# Designing a minibinder against a Spirochaetales FHA domain-containing protein

The target is an FHA domain-containing protein from Spirochaetales.

Target sequence: MGFKYCKEGHVMDPSWKQCPVCLAPLRGWLVQLKDNLPGTVYTIHEGKSFIGSGADCEIRILDGNLSRQHAYMTIADSICSIVDLGNGALIKVNNCETVKTTLIDGDVIQLGDLSFKIKLL

Starting binder sequence: NNHHAYDNVSEGEIKELERKVLQFREYKEHPENVSQGERERVERQIKDMVIRMQYSSSALVKMLMPLFAILLAQ

In silico complex, binder last:
């Protein structure tokens, strides 16, 4: 049992030669919002990505009091959606608590103690 | 030709992308000075360039792409 991580930090099965997240087409970014300065930038790719503090999340965020599997994001057919997994603080999209919603370019998403602006390509 | 695509093309394309991103930000800041069609055209060009660059192994592309993401998001 164990994990390895690609150069971009995505979790991989030790038997894989290539990271499937990195091979999936880039679809946008989550840009962390800090007071007066941008914070960490996370890439968003086609398909499903778990978001959380857990070692098995494709979008791993450690400094925001996220649960291990806090939410997941799905991009398919040019539609981006996010789903709260009920394991921690309810996510907010544009200041509204939500369990599931479609995301559009420029939406502001709160995950735990952190806020992000989504840029979709 | 025997040029390594990522060595030469990535540098020139990065400079072009930077210019386009700054142009697009000017259009957003001063929408009265540009048509909606022109803003949309430049935005499409930026998206196409970013999508083509995503597989680049260039260290310069990897270092600068988060900065372009920040600029585009604002």
């Amino acid at each position: 049992m164990g994990f390895k991580y690609c150069k971009e930090g995505h979790v991989m099965d030790p038997s894989w030669k290539q990271c499937p997240v990195c091979l999936a087409p880039l679809r946008g970014w989550l840009v962390q919002l800090k007071d007066n300065l941008p914070g960490t930038v996370y890439t968003i790719h086609e398909g499903k990505s778990f978001i959380g503090s857990g070692a098995d999340c494709e979008i791993r965020i450690l400094d925001g009091n996220l649960s291990r599997q806090h939410a997941y994001m799905t991009i398919a057919d040019s539609i981006c959606s996010i789903v709260d997994l009920g394991n921690g603080a309810l996510i907010k999209v544009n200041n509204c608590e939500t369990v599931k919603t479609t995301l559009i370019d420029g939406d502001v998403i709160q995950l735990g103690d952190l806020s992000f602006k989504i840029k979709l390509l | 030709n025997n040029h390594h695509a990522y060595d030469n093309v990535s540098e020139g394309e990065i400079k072009e992308l930077e210019r386009k991103v700054l142009q697009f930000r000017e259009y957003k800041e001063h929408p009265e000075n540009v048509s909606q069609g022109e803003r949309e055209r430049v935005e499409r060009q930026i998206k196409d360039m970013v999508i083509r660059m995503q597989y680049s192994s260039s260290a310069l592309v990897k270092m600068l792409m988060p900065l372009f993401a920040i600029l585009l998001a604002q």

All structures and outcomes here are computed predictions, with no binding measurements behind them.

1. What does A69Q/I70A do to the starting design, our first parent? The mutant ranks far lower and cannot be placed reliably on the target. In the parent, these helix 3 residues rest against the target's W29 and V41, respectively. Glutamine may crowd the tryptophan while alanine gives up hydrophobic contact with the valine, but the two effects cannot be separated.

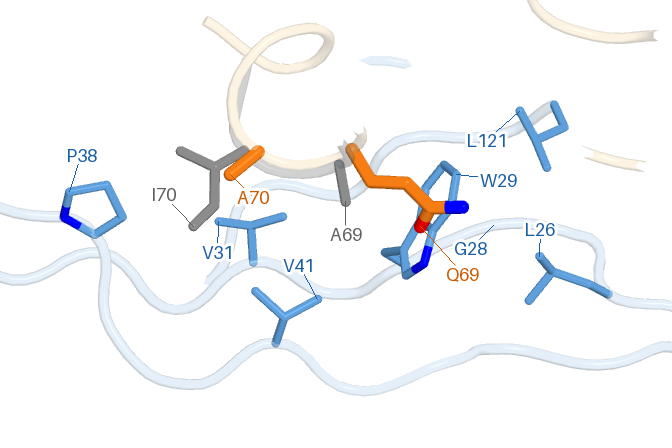
A69Q/I70A laid onto the parent's pose, with old side chains in gray, new ones in orange and target residues, including W29 and V41, in blue. Each close-up shows one of several predicted models, with close polar atoms joined by dashes; the text goes by what most predictions agree on, which may be fewer bonds.

2. How does Q74L, at the binder's C-terminus, fare? It ranks higher and becomes the parent. Glutamine only grazes the target's K117, whereas leucine lies against target residues L33, P38 and K117, and binder L72 also picks up the target's W29. The added nonpolar contact plausibly explains the gain, even though binder E43 loses its salt bridge to target K119.

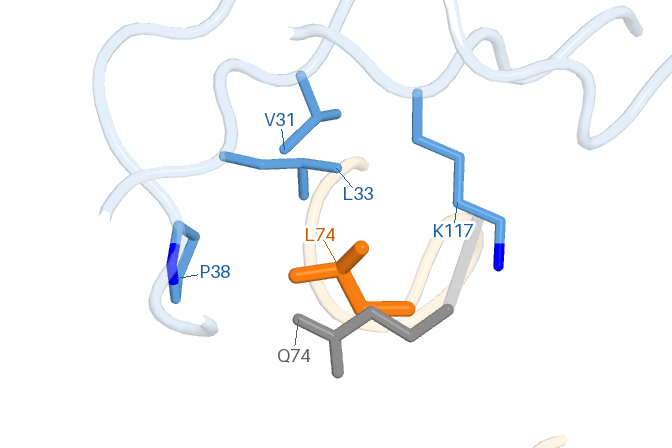
Q74L beside target residues V31, L33, P38 and K117.

3. What happens with A5P/M53Y/M65I? The combination is predicted to be beneficial, and all three substitutions are carried forward. Binder positions 5 and 53 make no lasting target contact before or after, while position 65 in helix 3 meets the target's W29 with either side chain. The pose shifts: binder F68 now reaches W29, and binder L74 leaves target L33 and K117. Fuller coverage of the tryptophan may help, though no single substitution can take the credit.

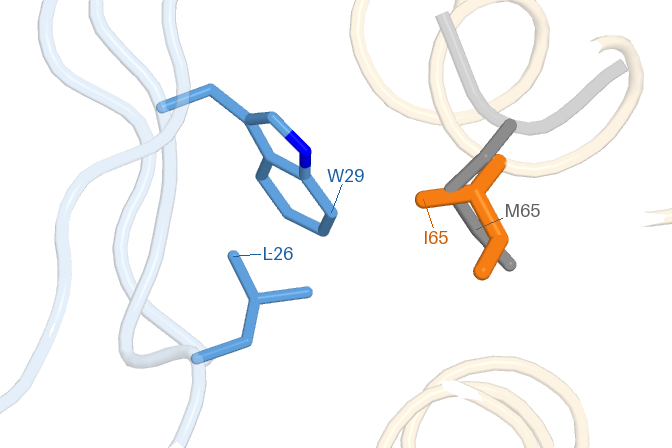
M65I with target residues L26 and W29.

4. Does H3N/P66E change the ranking? This mutant ranks higher and is the new parent. Binder position 3, in a loop, stays clear of the target. In helix 3, proline 66 only brushes the target's V41, while glutamate settles against it. That contact could help, as could removing a proline from a helix, but neither substitution is tested alone.

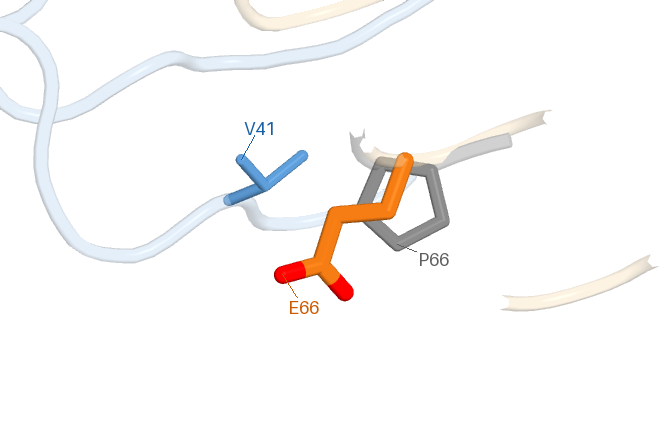
P66E next to the target's V41.

5. What about I51L in helix 2? It is predicted to be neutral, so the parent stays. Isoleucine scarcely reaches the target's L121, and leucine, which branches farther from the backbone, makes fuller contact. That closer fit apparently adds little.

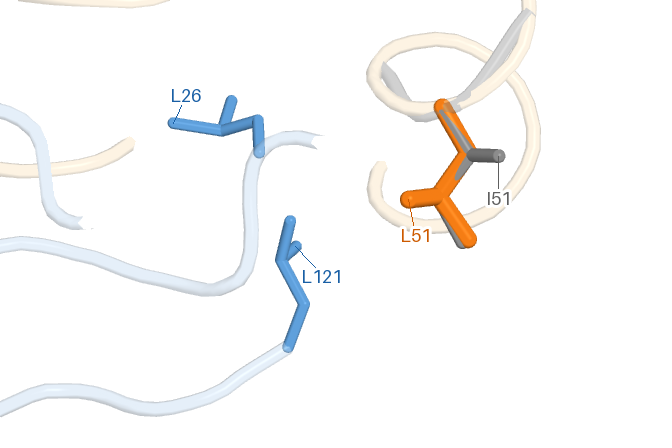
I51L with target residues L26 and L121.

6. How does I51M compare with the parent? It ranks about the same and is not kept. The flexible methionine also turns a glancing touch on the target's L121 into proper packing, suggesting that several hydrophobic side chains serve equally well here.

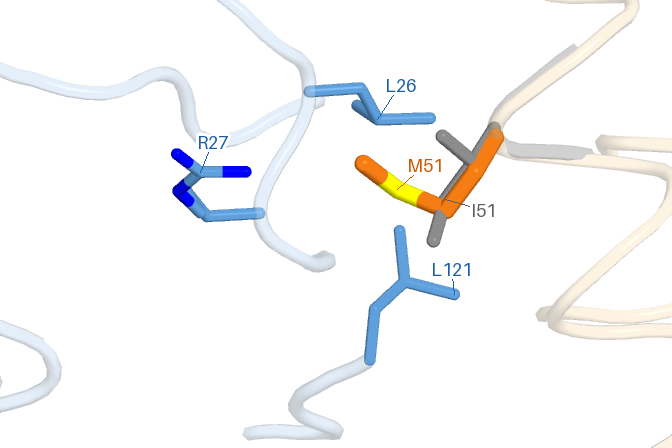
I51M near target residues L26, R27 and L121.

7. What is the effect of I51N/A69K/L72A? It is predicted to be highly damaging, and no dependable pose emerges. In the parent, I51 grazes target L121, A69 sits against target W29, and L72 contacts both W29 and target K119. A long, charged lysine at 69 and a shortened side chain at 72 could both spoil the fit around the tryptophan, and the polar asparagine may contribute too.

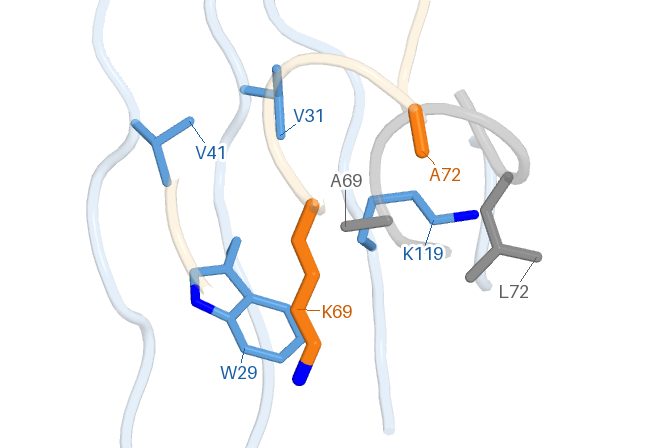
A69K and L72A with target residues W29, V31, V41 and K119.

8. Where does V50L rank? Lower than the parent. In helix 2, valine touches both W29 and L121 of the target. Leucine keeps only W29, and binder K47 loses its hydrogen bond to the backbone of target L120. Since both side chains are hydrophobic, the cost probably comes from leucine's longer reach and different branching.

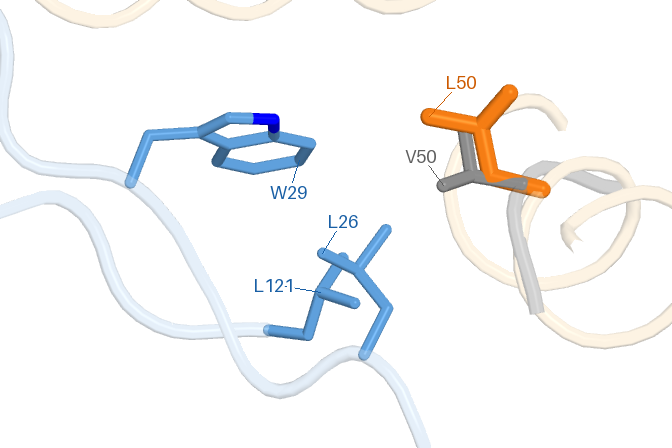
V50L among target residues L26, W29 and L121.

9. What follows from K15E/Q23R/A59P? The set is predicted to be tolerated, with no gain, and the parent is retained. Binder positions 15 and 23 lie in helix 1 and position 59 in helix 3. None engages the target consistently in either design, which may be why such different chemistry matters so little.

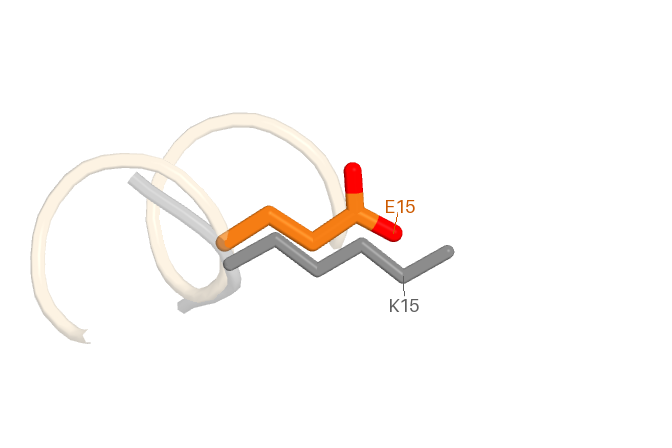
K15E, with no target residue near enough to be drawn.

10. How does the complex respond to V50F/F68Q/A73V? The substitutions are predicted to destabilize it severely, leaving the binder's position uncertain. The parent's V50 and F68 both touch target W29, while its A73 meets target V31 and makes a backbone hydrogen bond to target K117. Extra bulk at 50 or 73, or the loss of the aromatic ring at 68, could each be responsible.

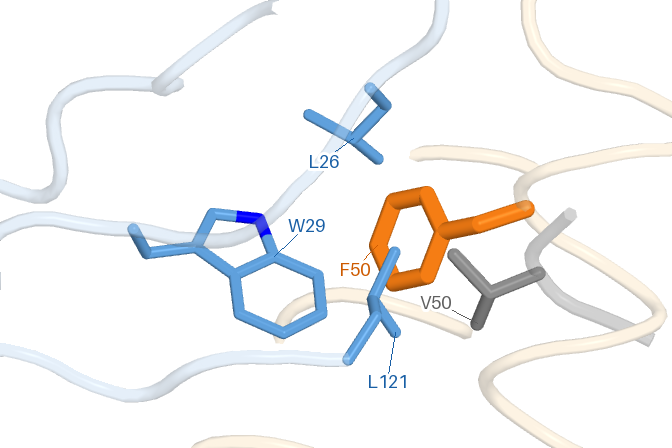
V50F laid onto the parent's pose, with target residues L26, W29 and L121.

11. What does A69L do on its own? It ranks far lower, without a trustworthy pose. The parent's alanine puts just a methyl group against the target's W29. Leucine is nonpolar too, so size is the likely problem: helix 3 seems to lie too close to the tryptophan to admit a large side chain here.

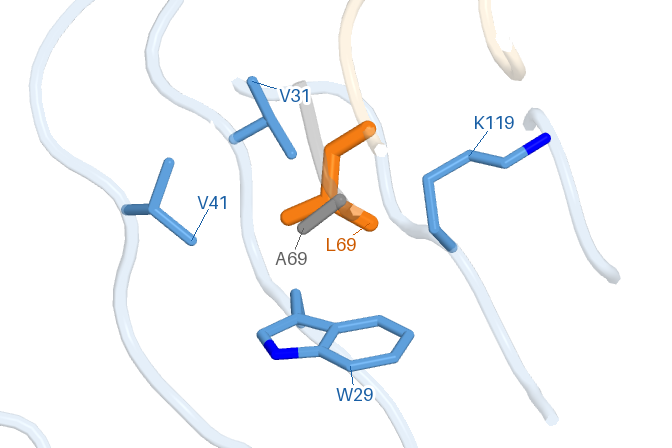
A69L with target residues W29, V31, V41 and K119.

12. And L72E, also in helix 3? It is predicted to be strongly deleterious, and the binder cannot be placed with confidence. The parent's leucine lies against target W29 and K119 and forms a backbone hydrogen bond to the latter. Glutamate could in principle pair with that lysine, but the site appears to depend on nonpolar packing instead.

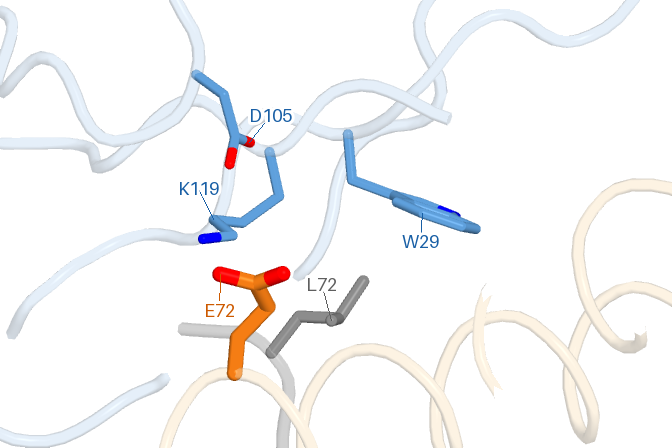
L72E overlaid on the parent's pose, with target residues W29, D105 and K119.

13. Does L74I make a difference? The mutant ranks level with the parent and is not adopted. Leucine touches the target's P38, whereas isoleucine holds no stable contact. Although Q74L is beneficial in the earlier pose, the terminal residue's remaining contact seems to count for little in this one.

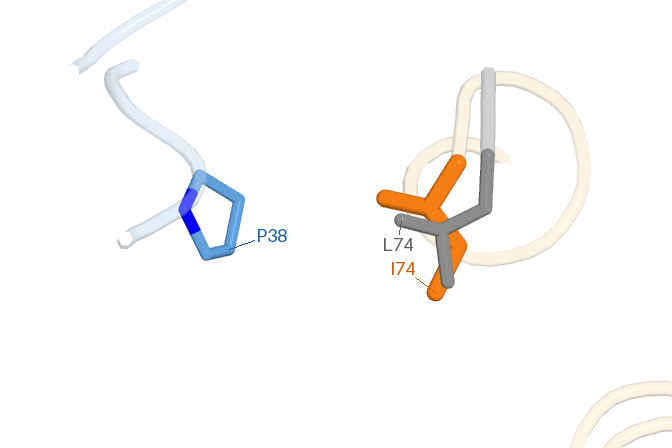
L74I beside the target's P38.

14. What comes of I65L/L72V? The pair ranks far lower. Leucine at 65 only skims the target's W29, and valine at 72 loses it altogether while keeping its packing and backbone hydrogen bond with target K119. Binder A73 gains contact with K119, but binder K47 loses its hydrogen bond to target L120. Uncovering the tryptophan is a likely cause, though the share of each substitution is unknown.

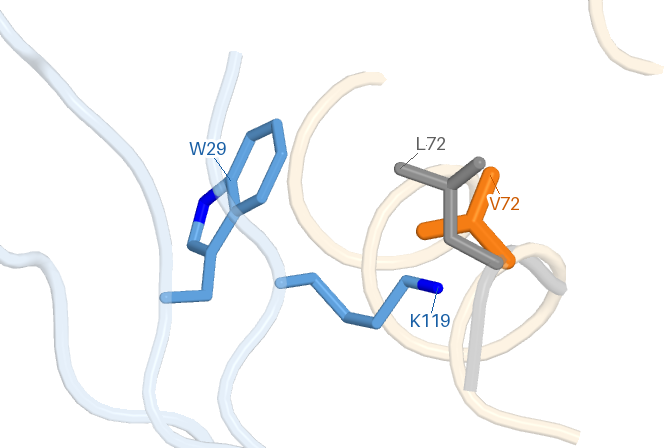
L72V with target residues W29 and K119.

15. How does V50I fare? It is predicted to be neutral, and the parent keeps its valine. Isoleucine preserves the contacts with both W29 and L121 of the target. Like valine, and unlike leucine, it branches at the beta carbon, which may be the shape this site prefers.

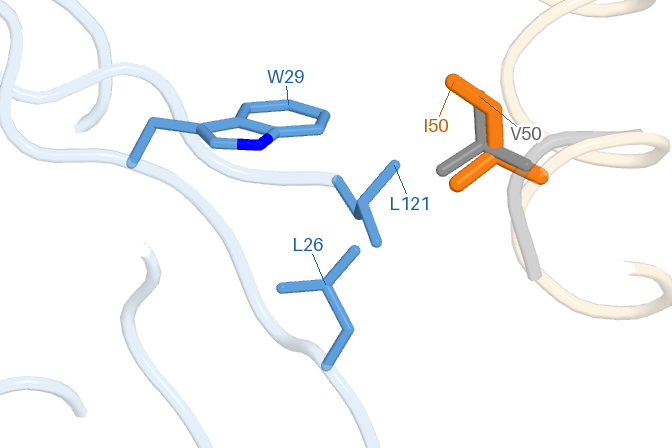
V50I near target residues L26, W29 and L121.

16. What does I70D/A73Q bring? It is predicted to destabilize the complex greatly, and no reliable pose is found. The parent's I70 covers target P38 and V41, and its A73 fits against target V31. A charge and a larger polar group probably suit this nonpolar surface poorly, although either might dominate.

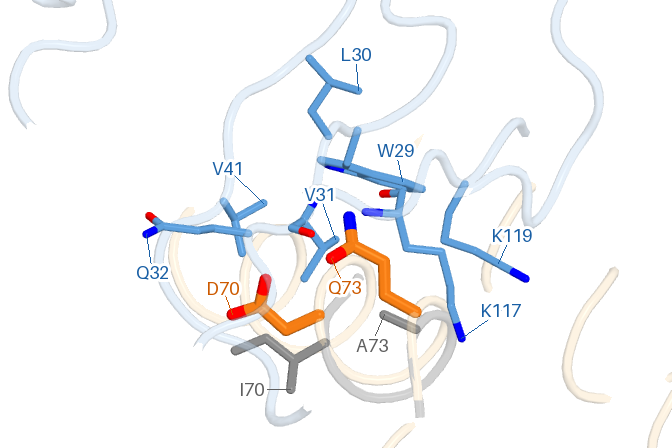
I70D/A73Q laid onto the parent's pose, with target residues including V31, V41 and K117.

17. Where does Q54E/A69R/A73M land? Far lower than the parent, with its placement unresolved. The parent's Q54, in helix 2, hydrogen-bonds to the backbone of target L26, and glutamate lacks the amide donor that may make this bond. Arginine and methionine replace the alanines facing target W29 and V31. Crowding at 69 would agree with A69L, but this mutant does not isolate it.

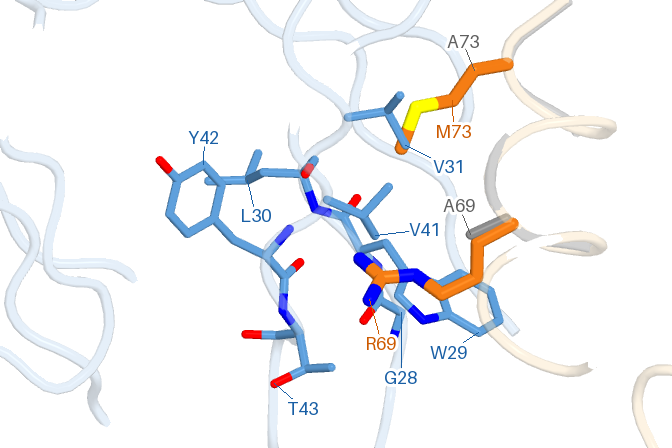
A69R and A73M overlaid on the parent's pose, with target residues including W29, V31 and V41.

18. What is the result of Y55R/A69P/L74Q? It is predicted to be very damaging. At loop position 55, arginine keeps tyrosine's hydrogen bond to the backbone of target L23 but loses the packing against it. Glutamine at 74 lets go of target P38. Proline at 69 still touches target W29 and adds target V41, yet binder I65 and E66 lose those respective contacts, perhaps because proline distorts helix 3. Any of these changes could contribute.

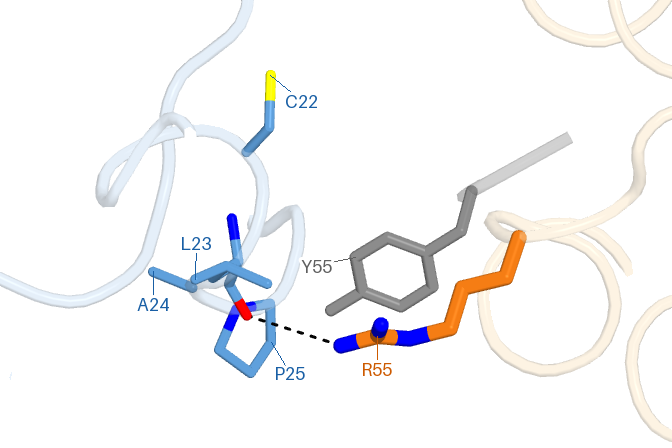
Y55R with target residues C22, L23, A24 and P25.

19. How does V50E rank? It falls far lower and yields no credible pose. The parent's valine nestles against the target's W29 and L121, so glutamate would probably have to bury a charge among hydrophobic side chains, giving up its favorable interactions with water.

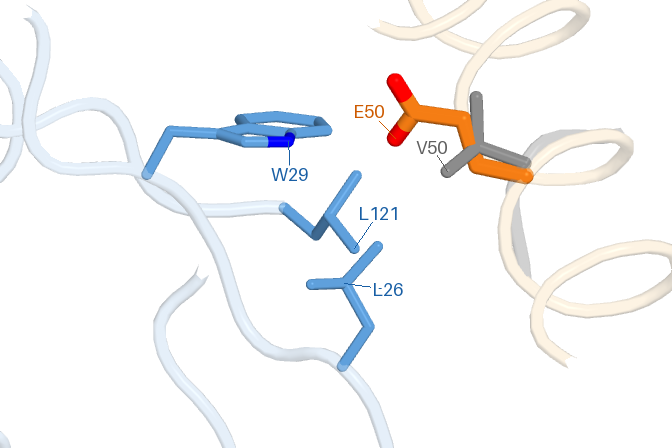
V50E laid onto the parent's pose, with target residues L26, W29 and L121.

The best design overall is mutant 4, which carries H3N/A5P/M53Y/M65I/P66E/Q74L. It ranks far higher than the starting design, and its interface is predicted with confidence.

Final binder sequence: NNNHPYDNVSEGEIKELERKVLQFREYKEHPENVSQGERERVERQIKDMVIRYQYSSSALVKMLIELFAILLAL

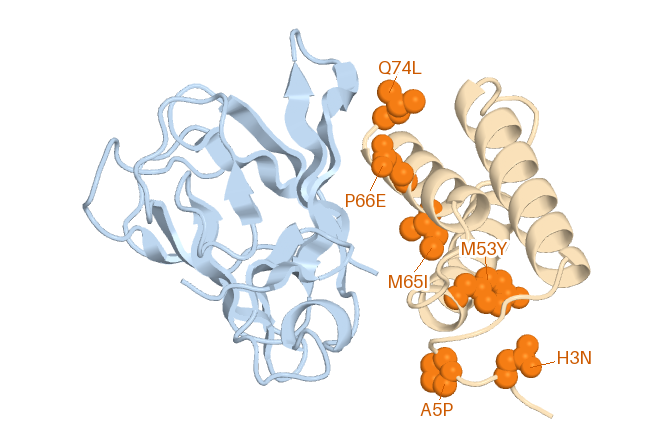
The whole final complex, with the target in pale blue, the binder in pale orange and the side chains that differ from the start as orange spheres.

The predictions favor a binder that surrounds the target's W29 with closely fitted nonpolar side chains, here V50, I65, F68, A69 and L72. Single substitutions give the clearest guidance: valine or isoleucine at binder position 50, a small alanine at 69 and a hydrophobic leucine at 72. Support for isoleucine at 65 and 70, phenylalanine at 68 and alanine at 73 is less direct, coming from contacts and combined substitutions.

Around this core, the modelled binder hydrogen-bonds to the target's backbone through K47, Q54 and Y55, and its K62 forms a salt bridge with target E8. Binder L72 and A73 add backbone hydrogen bonds to target K119 and K117, and binder E66 rests on target V41. There is more freedom at binder position 51, which accepts isoleucine, leucine or methionine, and at 74, which accepts leucine or isoleucine.

The predictions disfavor negative charge at binder positions 50 and 72, bulk at 69, and changes that pull helix 3 side chains off the target's W29. Near that tryptophan, even exchanging one hydrophobic residue for another can lower the ranking, so shape needs as much attention as hydrophobicity.